# A nanobody against the helical face of a nematode profilin

The helical face of profilin, an actin-binding protein taken here from Rhabditida, posed a mixed chemical problem. Tyrosines and a leucine lay among small polar residues and scattered charges, so a nanobody had to cover nonpolar surface while compensating the polar groups it removed from water.

Target sequence: MSGWNAYIDNLMSSSDGIKKAAIIGYPDASVWAHSEGAALFNVIEPELKKFASLFDNINAVPSTGADLEGIHYIVPRIDENLIFGKKDKSGFFAAKTKSVILIAIYEGENAVGSEVRSAVEKLAEYLTDSGY

Starting nanobody: QVQLQESGGGLVQAGGSLRLSCTTSGFRFGYFIDSWFRQAPGEEREFVGAIHLPDDRTDYADSVKGRFTISRDNAKNTFYLQMNSLKTEDTAVYYCAKASRLKGYKSSSSYEYWGQGTQVTVSS

In silico complex, binder last:
């Protein structure tokens, strides 16, 4: 099995609140791996390309929000190479390394969001240290 | 609770082969490196080799390179050490471990959890 699918499996298991996860290439938005049955494959290719481009000017993202799977998220917070999107009780964390973007979509309250952020940041740090 | 269980050790003549298994459970997300160490009597644990996510690349200590191979089976939460062309100096207790950080993964002091190990004895 591809090692990239193992990262998806590990992300999915890091919090019960994570419902979908994907790893896409930056800047081309090519899908490297995704959770089984993930609706991220239902995201049209132009939307994923637009999503990846948000990292080109991350400081502008809070004013515009972000779209995934046809769902519009407000973006109340960004950090260096990290976007937090929120819609009702759902949200996402997305982190960019040199080569990829990690995306985790979750449901739950702020404590769940904190778990998801930690998992995404840990994986991003490992991939960065590995040269990605 | 985190658990690691090594198995497959035994007595083997020089030139022979053994395959060790490491079954793991309870590890939280973030452990990306599966490693093997060994410890001869009176010595510290020394790095033998590792397999890394995401691409399953491997690396090995010079003393075992070309003779030992690491693989994994994620469905079984198990990874393996195939030891070929064994030498008497390979005699040791073998331990498996998992690491979350790339920095320091070849140092036994960077690891928190260890099993009881499995004895490998290579006779001449």
């Amino acid at each position: 099995m591809s090692g990239w699918n193992a990262y998806i499996d590990n992300l999915m298991s890091s919090s019960d609140g994570i419902k979908k996860a994907a790893i896409i290439g930056y800047p081309d938005a090519s899908v490297w791996a995704h959770s089984e049955g993930a609706a991220l494959f239902n995201v049209i290719e132009p939307e994923l390309k637009k999503f990846a481009s948000l990292f080109d000017n991350i400081n502008a993202v809070p004013s515009t929000g972000a779209d995934l799977e046809g769902i519009h998220y407000i973006v109340p917070r960004i950090d260096e190479n990290l976007i937090f999107g929120k819609k009702d009780k759902s949200g996402f964390f997305a982190a960019k390394t040199k080569s990829v973007i990690l995306i985790a979509i979750y449901e739950g309250e702020n404590a769940v969001g904190s778990e998801v952020r930690s998992a995404v940041e840990k994986l991003a740090e490992y991939l960065t240290d590995s040269g990605y | 609770q985190v658990q690691l269980q090594e198995s497959g050790g035994g007595l083997v003549q020089a030139g022979g082969s053994l395959r060790l298994s490491c079954t793991t459970s309870g590890f939280r997300f973030g452990y990306f490196i599966d490693s093997w160490f060994r410890q001869a009597p009176g010595e510290e644990r020394e790095f033998v080799g590792a397999i890394h996510l995401p691409d399953d690349r491997t690396d090995y200590a010079d003393s075992v390179k070309g003779r030992f191979t690491i693989s994994r089976d994620n469905a079984k939460n198990t990874f393996y050490l195939q030891m070929n062309s064994l030498k008497t100096e390979d005699t040791a207790v073998y331990y498996c471990a998992k690491a979350s950080r790339l920095k320091g993964y070849k140092s036994s002091s960077s690891y928190e959890y260890w099993g009881q190990g499995t004895q490998v004895t290579v006779s001449s």

All structures and outcomes came from computation, and none was measured at the bench. Each mutant was made from the best design so far, called the template, and compared with it. Numbering is sequential along each chain and follows no antibody scheme.

## CDR3 and CDR1

Predicted affinity after the substitution of Ala99 to Gly, in CDR3, stood far above that of the starting nanobody, and the mutant became the template. The starting design could not be placed reliably on profilin, and Gly99 made no persistent contact with the target. Glycine may have let the loop adopt a more suitable shape, but direct contacts did not explain the gain.

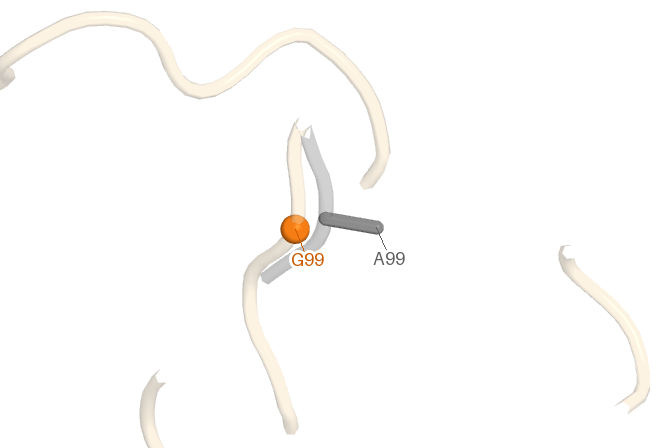
Ala99 to Gly, with the old binder laid onto the new pose, the old side chain gray and the new orange; target residues, blue in other close-ups, are too distant to be drawn. Dashes in these pictures mark polar contacts in a single prediction; the text counts only contacts that most of the models share.

Modelled binding of the nanobody after Phe32 to Asp, in CDR1, was far worse than that of the template. The phenyl ring had rested against target Asn10, Lys122, Leu123 and Tyr126, whereas the mutant had no dependable binding mode. A short, charged side chain was probably a poor replacement for a ring that spanned both helices and covered nonpolar surface. Phe32 stayed.

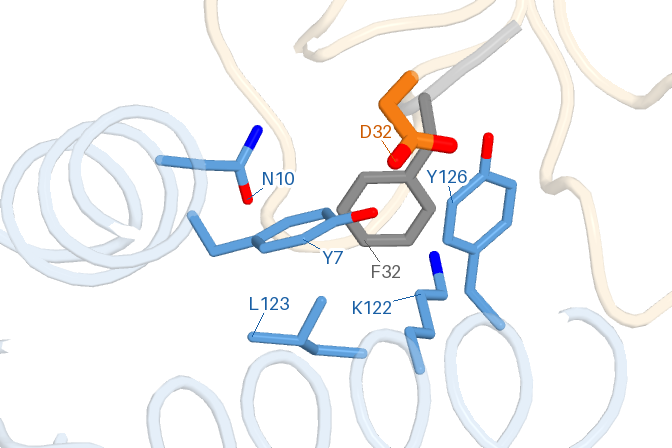
Phe32 to Asp, with the mutant laid onto the earlier pose beside target Tyr7, Asn10, Lys122, Leu123 and Tyr126.

Binding after Arg28 to Gln, also in CDR1, was predicted to be far weaker. Arg28 had only grazed target Asn10 and Ser13, yet with glutamine the nanobody could no longer be positioned with confidence. The charge or reach of arginine may have mattered, although such light contacts did not account for so large a loss. Arg28 was retained.

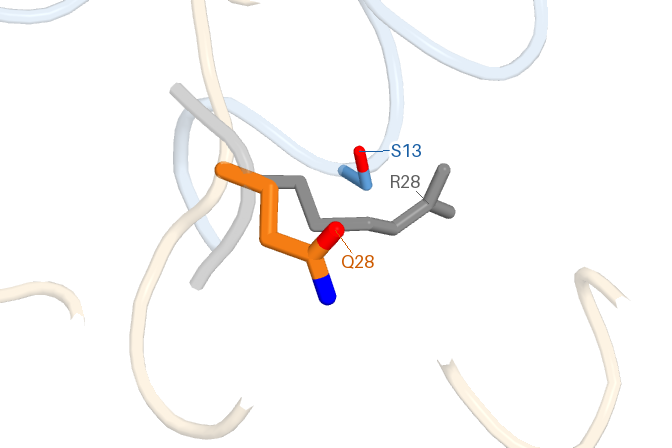
Arg28 to Gln, shown with target Ser13.

Computed affinity after Phe29 to Gly, in CDR1, stood far above that of the template, and the substitution was carried forward. Phe29 had lain against target Ser14, Ser118, Ala119 and Lys122. Gly29 instead used its main chain to hydrogen-bond with target Ser13, including a backbone-to-backbone bond.

Next door, binder Arg28 settled against target Ser14, hydrogen-bonded to its backbone and formed a salt bridge with target Asp16, while binder Glu112 lost its salt bridge with target Lys122. Removing the ring apparently let the loop approach closely enough to trade side-chain packing for a polar network.

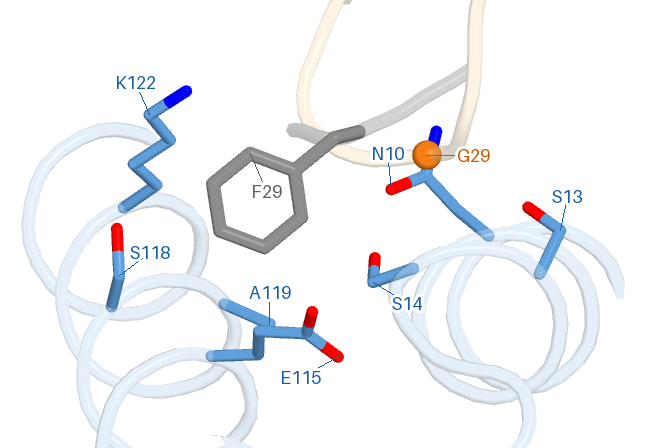
Phe29 to Gly, with target residues including Ser13, Ser14, Ser118, Ala119 and Lys122.

With Gly29 changed to Ala, the nanobody was expected to bind far worse than the template. Alanine touched target Asn10 and Ser14 but lacked the hydrogen bonds to target Ser13. Binder Arg28 and Lys103 lost their packing against target Ser14 and Asp129, respectively, and the backbone of binder Tyr31 lost its bond to target Asn10. Even a methyl group seemed to disturb the loop, through crowding or by restricting its backbone angles. Gly29 was kept.

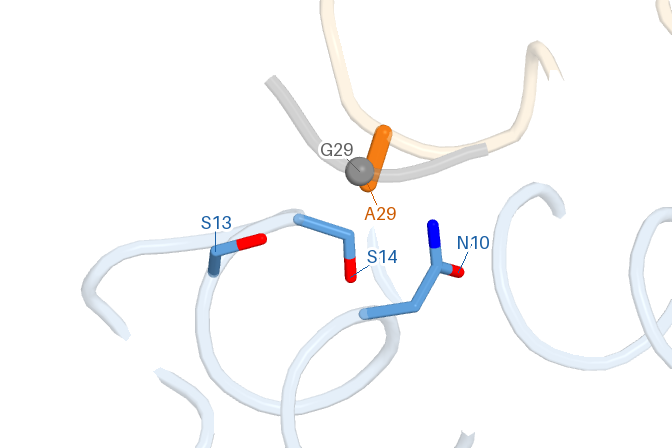
Gly29 to Ala, beside target Asn10, Ser13 and Ser14.

## CDR2 and CDR1 along the N-terminal helix

Predicted binding after Pro54 to Ala, in CDR2, was stronger, and this mutant became the template. Both residues sat against target Gly3 and Tyr7, so the differences lay in their neighbours. Binder His52 gained a hydrogen bond to target Tyr126, while binder Leu53 gave up its backbone bond to that tyrosine and came to rest on target Ala6. Release from the proline ring plausibly allowed the loop to settle differently.

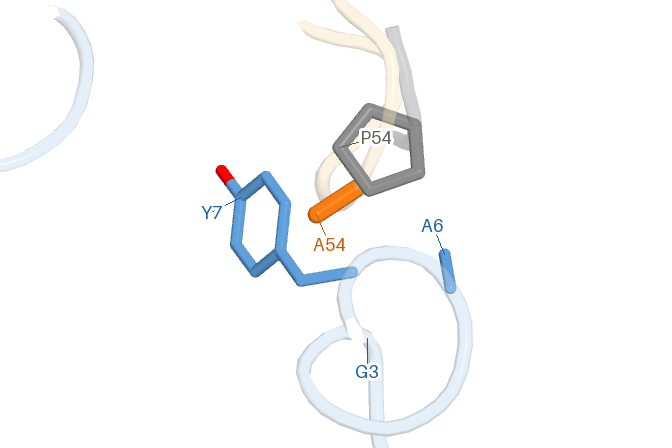
Pro54 to Ala, near target Gly3, Ala6 and Tyr7.

Modelled affinity after Gly30 to Trp, in CDR1, fell far below that of the template. The glycine backbone had hydrogen-bonded to target Asn10, whereas tryptophan spread over target Ser14, Glu115, Ser118, Ala119 and Lys122. The bond to Asn10 disappeared, as did the one from binder Tyr31 and the backbone pairing of binder Gly29 with target Ser13. Broad packing apparently could not repay the loss of main-chain bonds, and the mutant was dropped.

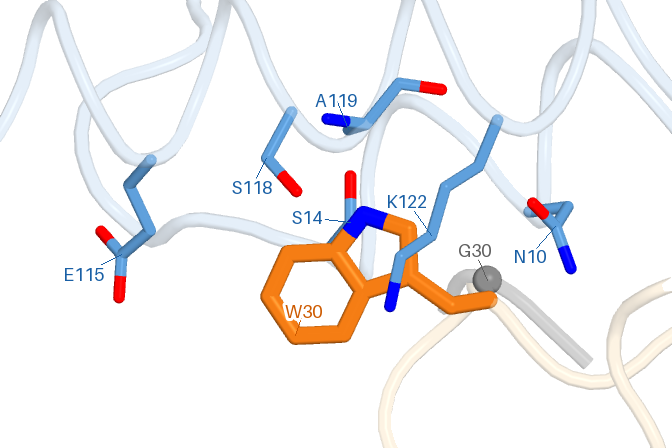
Gly30 to Trp, with target Asn10, Ser14, Glu115, Ser118, Ala119 and Lys122.

Computed binding of the nanobody after Ala54 to Phe, in CDR2, was worse than that of the template. Where alanine had met target Gly3 and Tyr7, the ring reached Ala6, Tyr7, Asn10 and Tyr126. Binder Gly29 gained a backbone hydrogen bond to target Ser14, but binder Arg28, Tyr31 and His52 lost their bonds to target Ser14, Asn10 and Tyr126, respectively. The added bulk may have shifted both loops. Ala54 remained.

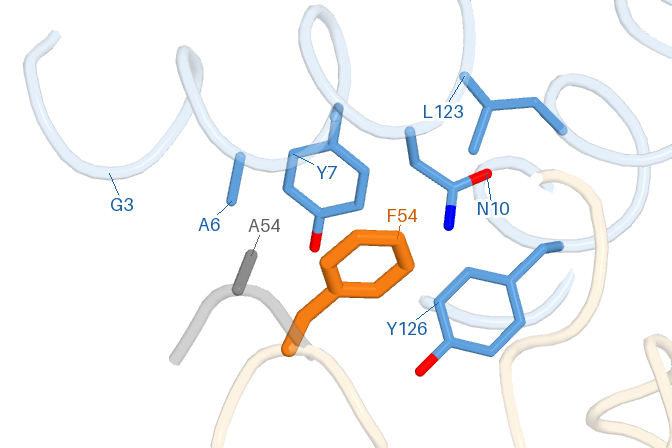
Ala54 to Phe, among target Gly3, Ala6, Tyr7, Asn10, Leu123 and Tyr126.

Binding after Ala54 to Tyr was predicted to be weaker, so the template was unchanged. Tyrosine contacted target Gly3 and Tyr7 just as alanine had, with no changes elsewhere. The contacts offered no explanation, though the result was consistent with a preference for a small residue here.

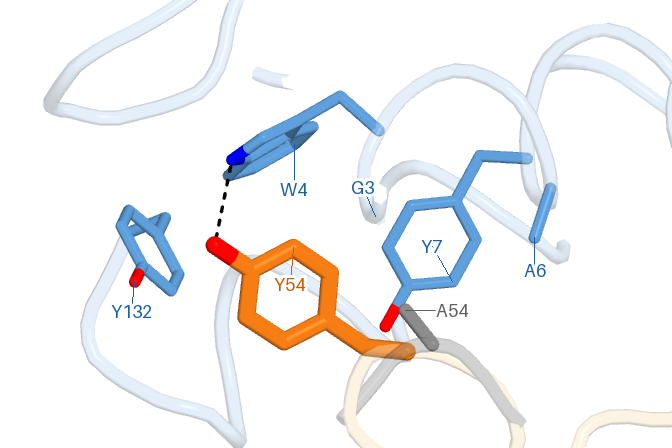
Ala54 to Tyr, with target Gly3, Trp4, Ala6, Tyr7 and Tyr132.

Expected affinity after Arg28 to Leu, in CDR1, stood far below that of the template. Arginine had engaged target Ser14 through packing and a hydrogen bond, and had paired with target Asp16. Leucine merely brushed target Asn10, and binder Gly29 also lost a hydrogen bond to target Ser13. Since polar glutamine had fared badly too, the position seemed to need a long, positively charged side chain, and arginine stayed.

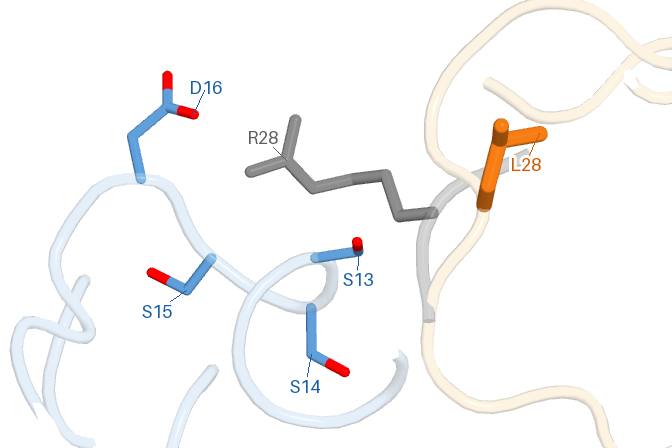
Arg28 to Leu, beside target Ser13, Ser14, Ser15 and Asp16.

With Gly30 changed to Thr, the nanobody's modelled binding was worse than the template's. Threonine replaced the backbone bond to target Asn10 with a hydrogen bond to target Ser14 and packing against target Ala119 and Lys122. Binder Phe32 gained contact with target Tyr7, and target Lys122 picked up packing from binder Ser100 and a salt bridge from binder Glu112.

However, binder Gly29 lost its bonds to target Ser13, and binder Arg28 its bond to the backbone of target Ser14. As with tryptophan, the new contacts seemed worth less than the network they displaced. Gly30 was retained.

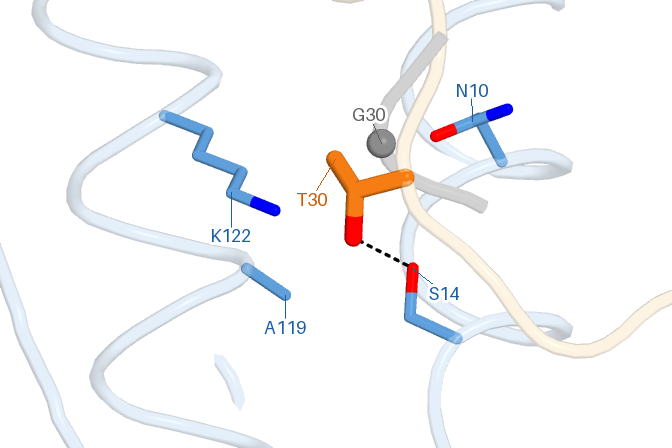
Gly30 to Thr, with target Asn10, Ser14, Ala119 and Lys122.

## CDR3 at the C-terminal helix

Predicted binding after Arg101 to Lys, in CDR3, was about the same, and the template kept arginine. Arg101 had formed a salt bridge with target Glu125, whereas lysine only leaned against that residue. Binder Arg28 gained a salt bridge with target Glu115 and lost its hydrogen bond to the backbone of target Ser14. These changes may have offset one another, or the bridge to Glu125 may have contributed little.

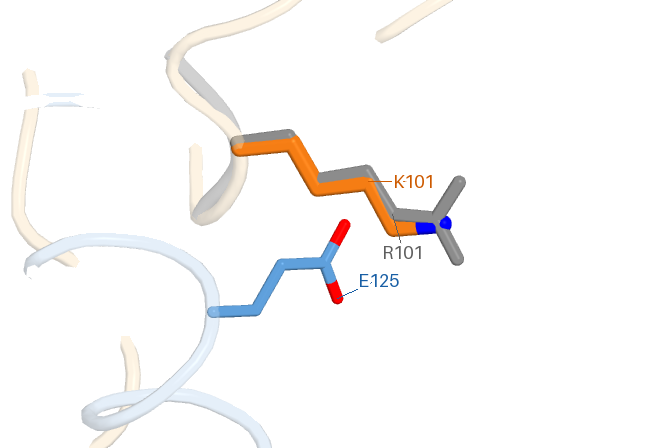
Arg101 to Lys, next to target Glu125.

## The CDR1 backbone and the CDR2 turn

Computed affinity after Gly29 to Ile stood far below that of the template. Isoleucine made only glancing contact with target Ser14, Ser118, Ala119 and Lys122, and the bonds to target Ser13 were gone. Binder Arg28 lost its hydrogen bond to target Ser14 and its salt bridge with target Asp16, and binder Gly30 lost its bond to target Asn10. The branched side chain probably kept the loop from seating, and it was not adopted.

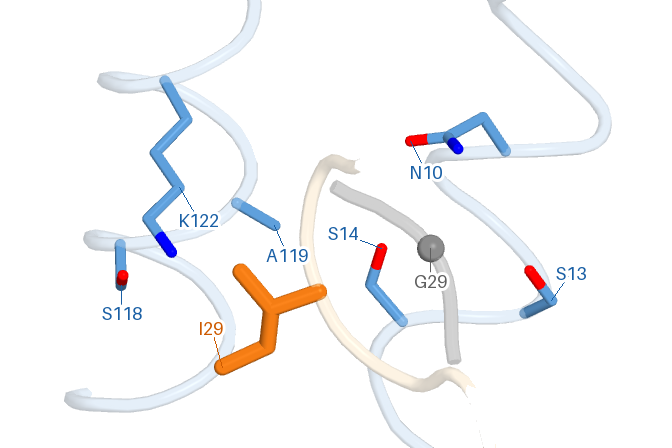
Gly29 to Ile, with target Asn10, Ser13, Ser14, Ser118, Ala119 and Lys122.

Binding of the nanobody after Gly29 to Leu was predicted to be far worse than that of the template. Leucine scarcely reached target Ser14 and gave up the bonds to target Ser13, while binder Arg28 and Gly30 lost their hydrogen bonds to target Ser14 and Asn10, respectively. Phenylalanine, alanine, isoleucine and leucine had all trailed glycine by far, which suggested that having a side chain mattered more than its shape. Gly29 stayed.

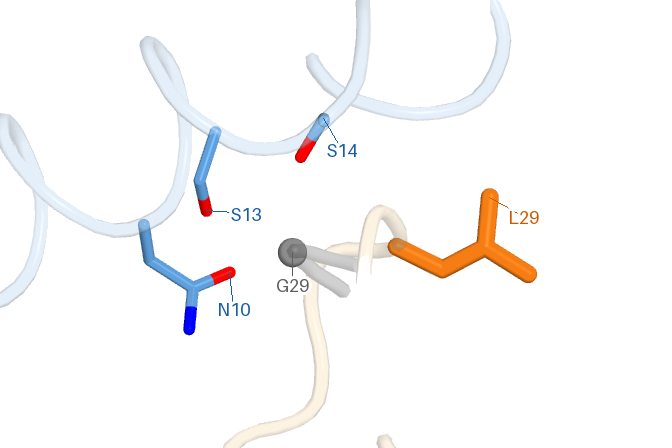
Gly29 to Leu, near target Asn10, Ser13 and Ser14.

Modelled binding after Ala54 to Leu, in CDR2, was weaker. In place of alanine's contacts with target Gly3 and Tyr7, leucine lay against Trp4, Tyr7 and Tyr132 and made a backbone hydrogen bond to Tyr7, which binder Phe32 now touched as well. Binder Arg28 and His52 lost their hydrogen bonds to target Ser14 and Tyr126, respectively. Tyrosine had fared worse without those losses, so size was the likelier common factor among the bulky replacements. Ala54 was kept.

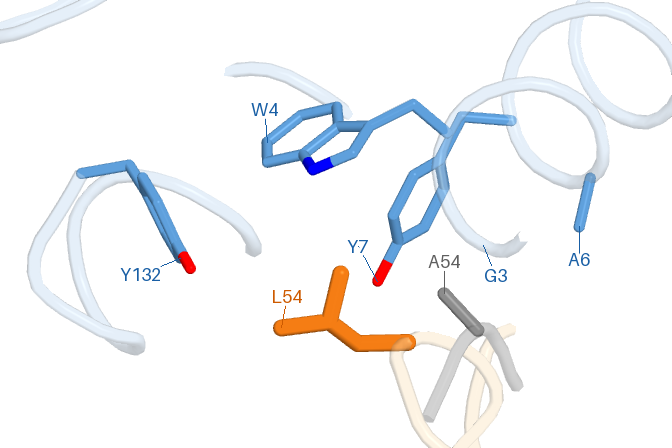
Ala54 to Leu, among target Gly3, Trp4, Ala6, Tyr7 and Tyr132.

Predicted affinity after Tyr31 to Leu, in CDR1, stood below that of the template, which was retained. The backbone hydrogen bond to target Asn10 survived, and binder Arg28 and Glu112 gained salt bridges with target Glu115 and Lys122, respectively. The contacts left the decline unexplained, although the aromatic ring may have helped support the loop.

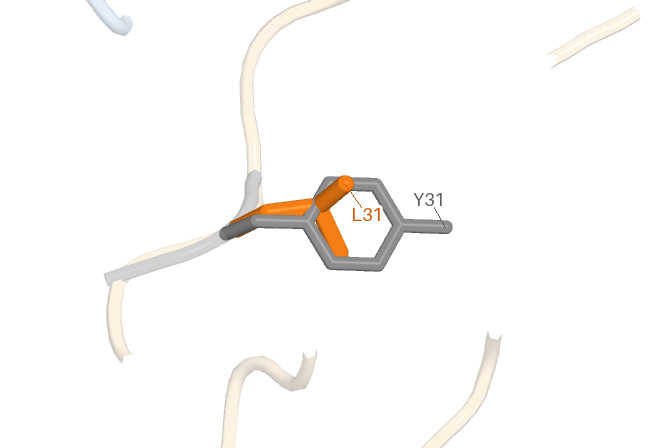
Tyr31 to Leu, with no target residue near enough to be drawn.

## The whole interface

The best design combined Ala99 to Gly, Phe29 to Gly and Pro54 to Ala. Its predicted binding was far stronger than that of the starting nanobody, and its interface was modelled with confidence.

Final nanobody: QVQLQESGGGLVQAGGSLRLSCTTSGFRGGYFIDSWFRQAPGEEREFVGAIHLADDRTDYADSVKGRFTISRDNAKNTFYLQMNSLKTEDTAVYYCAKGSRLKGYKSSSSYEYWGQGTQVTVSS

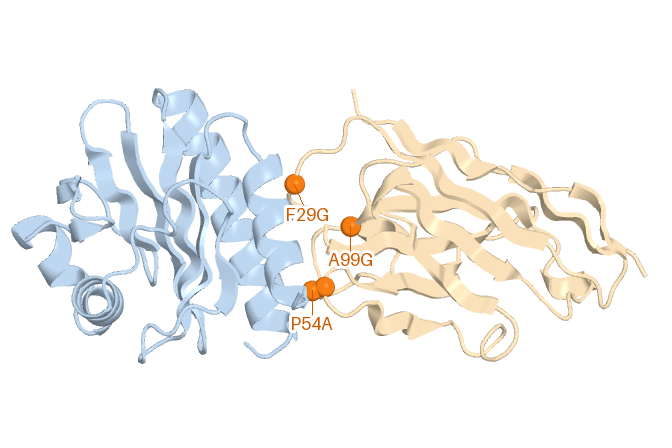
The final complex, with profilin pale blue, the nanobody pale orange and the side chains that differ from the start as orange spheres.

The predictions favoured a CDR1 that presented its backbone to target Asn10 and Ser13, with glycine at binder positions 29 and 30 and tyrosine over leucine at 31. On either side, they favoured Arg28 reaching target Ser14 and Asp16, and the ring of Phe32 covering target Leu123 and Tyr126. In CDR2, small Ala54 was preferred against target Gly3 and Tyr7, alongside a hydrogen bond from binder His52 to target Tyr126.

In CDR3, glycine was favoured over alanine at 99, and arginine and lysine served about equally at 101. Binder Ile33 and Leu102 also covered target Tyr126, and binder Lys103 paired with target Asp129, but these positions were not varied.

The predictions argued against side chains at binder positions 29 and 30, neutral replacements at 28, aspartate at 32, and proline or bulky residues at 54. Above all, they disfavoured extra packing gained at the cost of the CDR1 main-chain hydrogen bonds.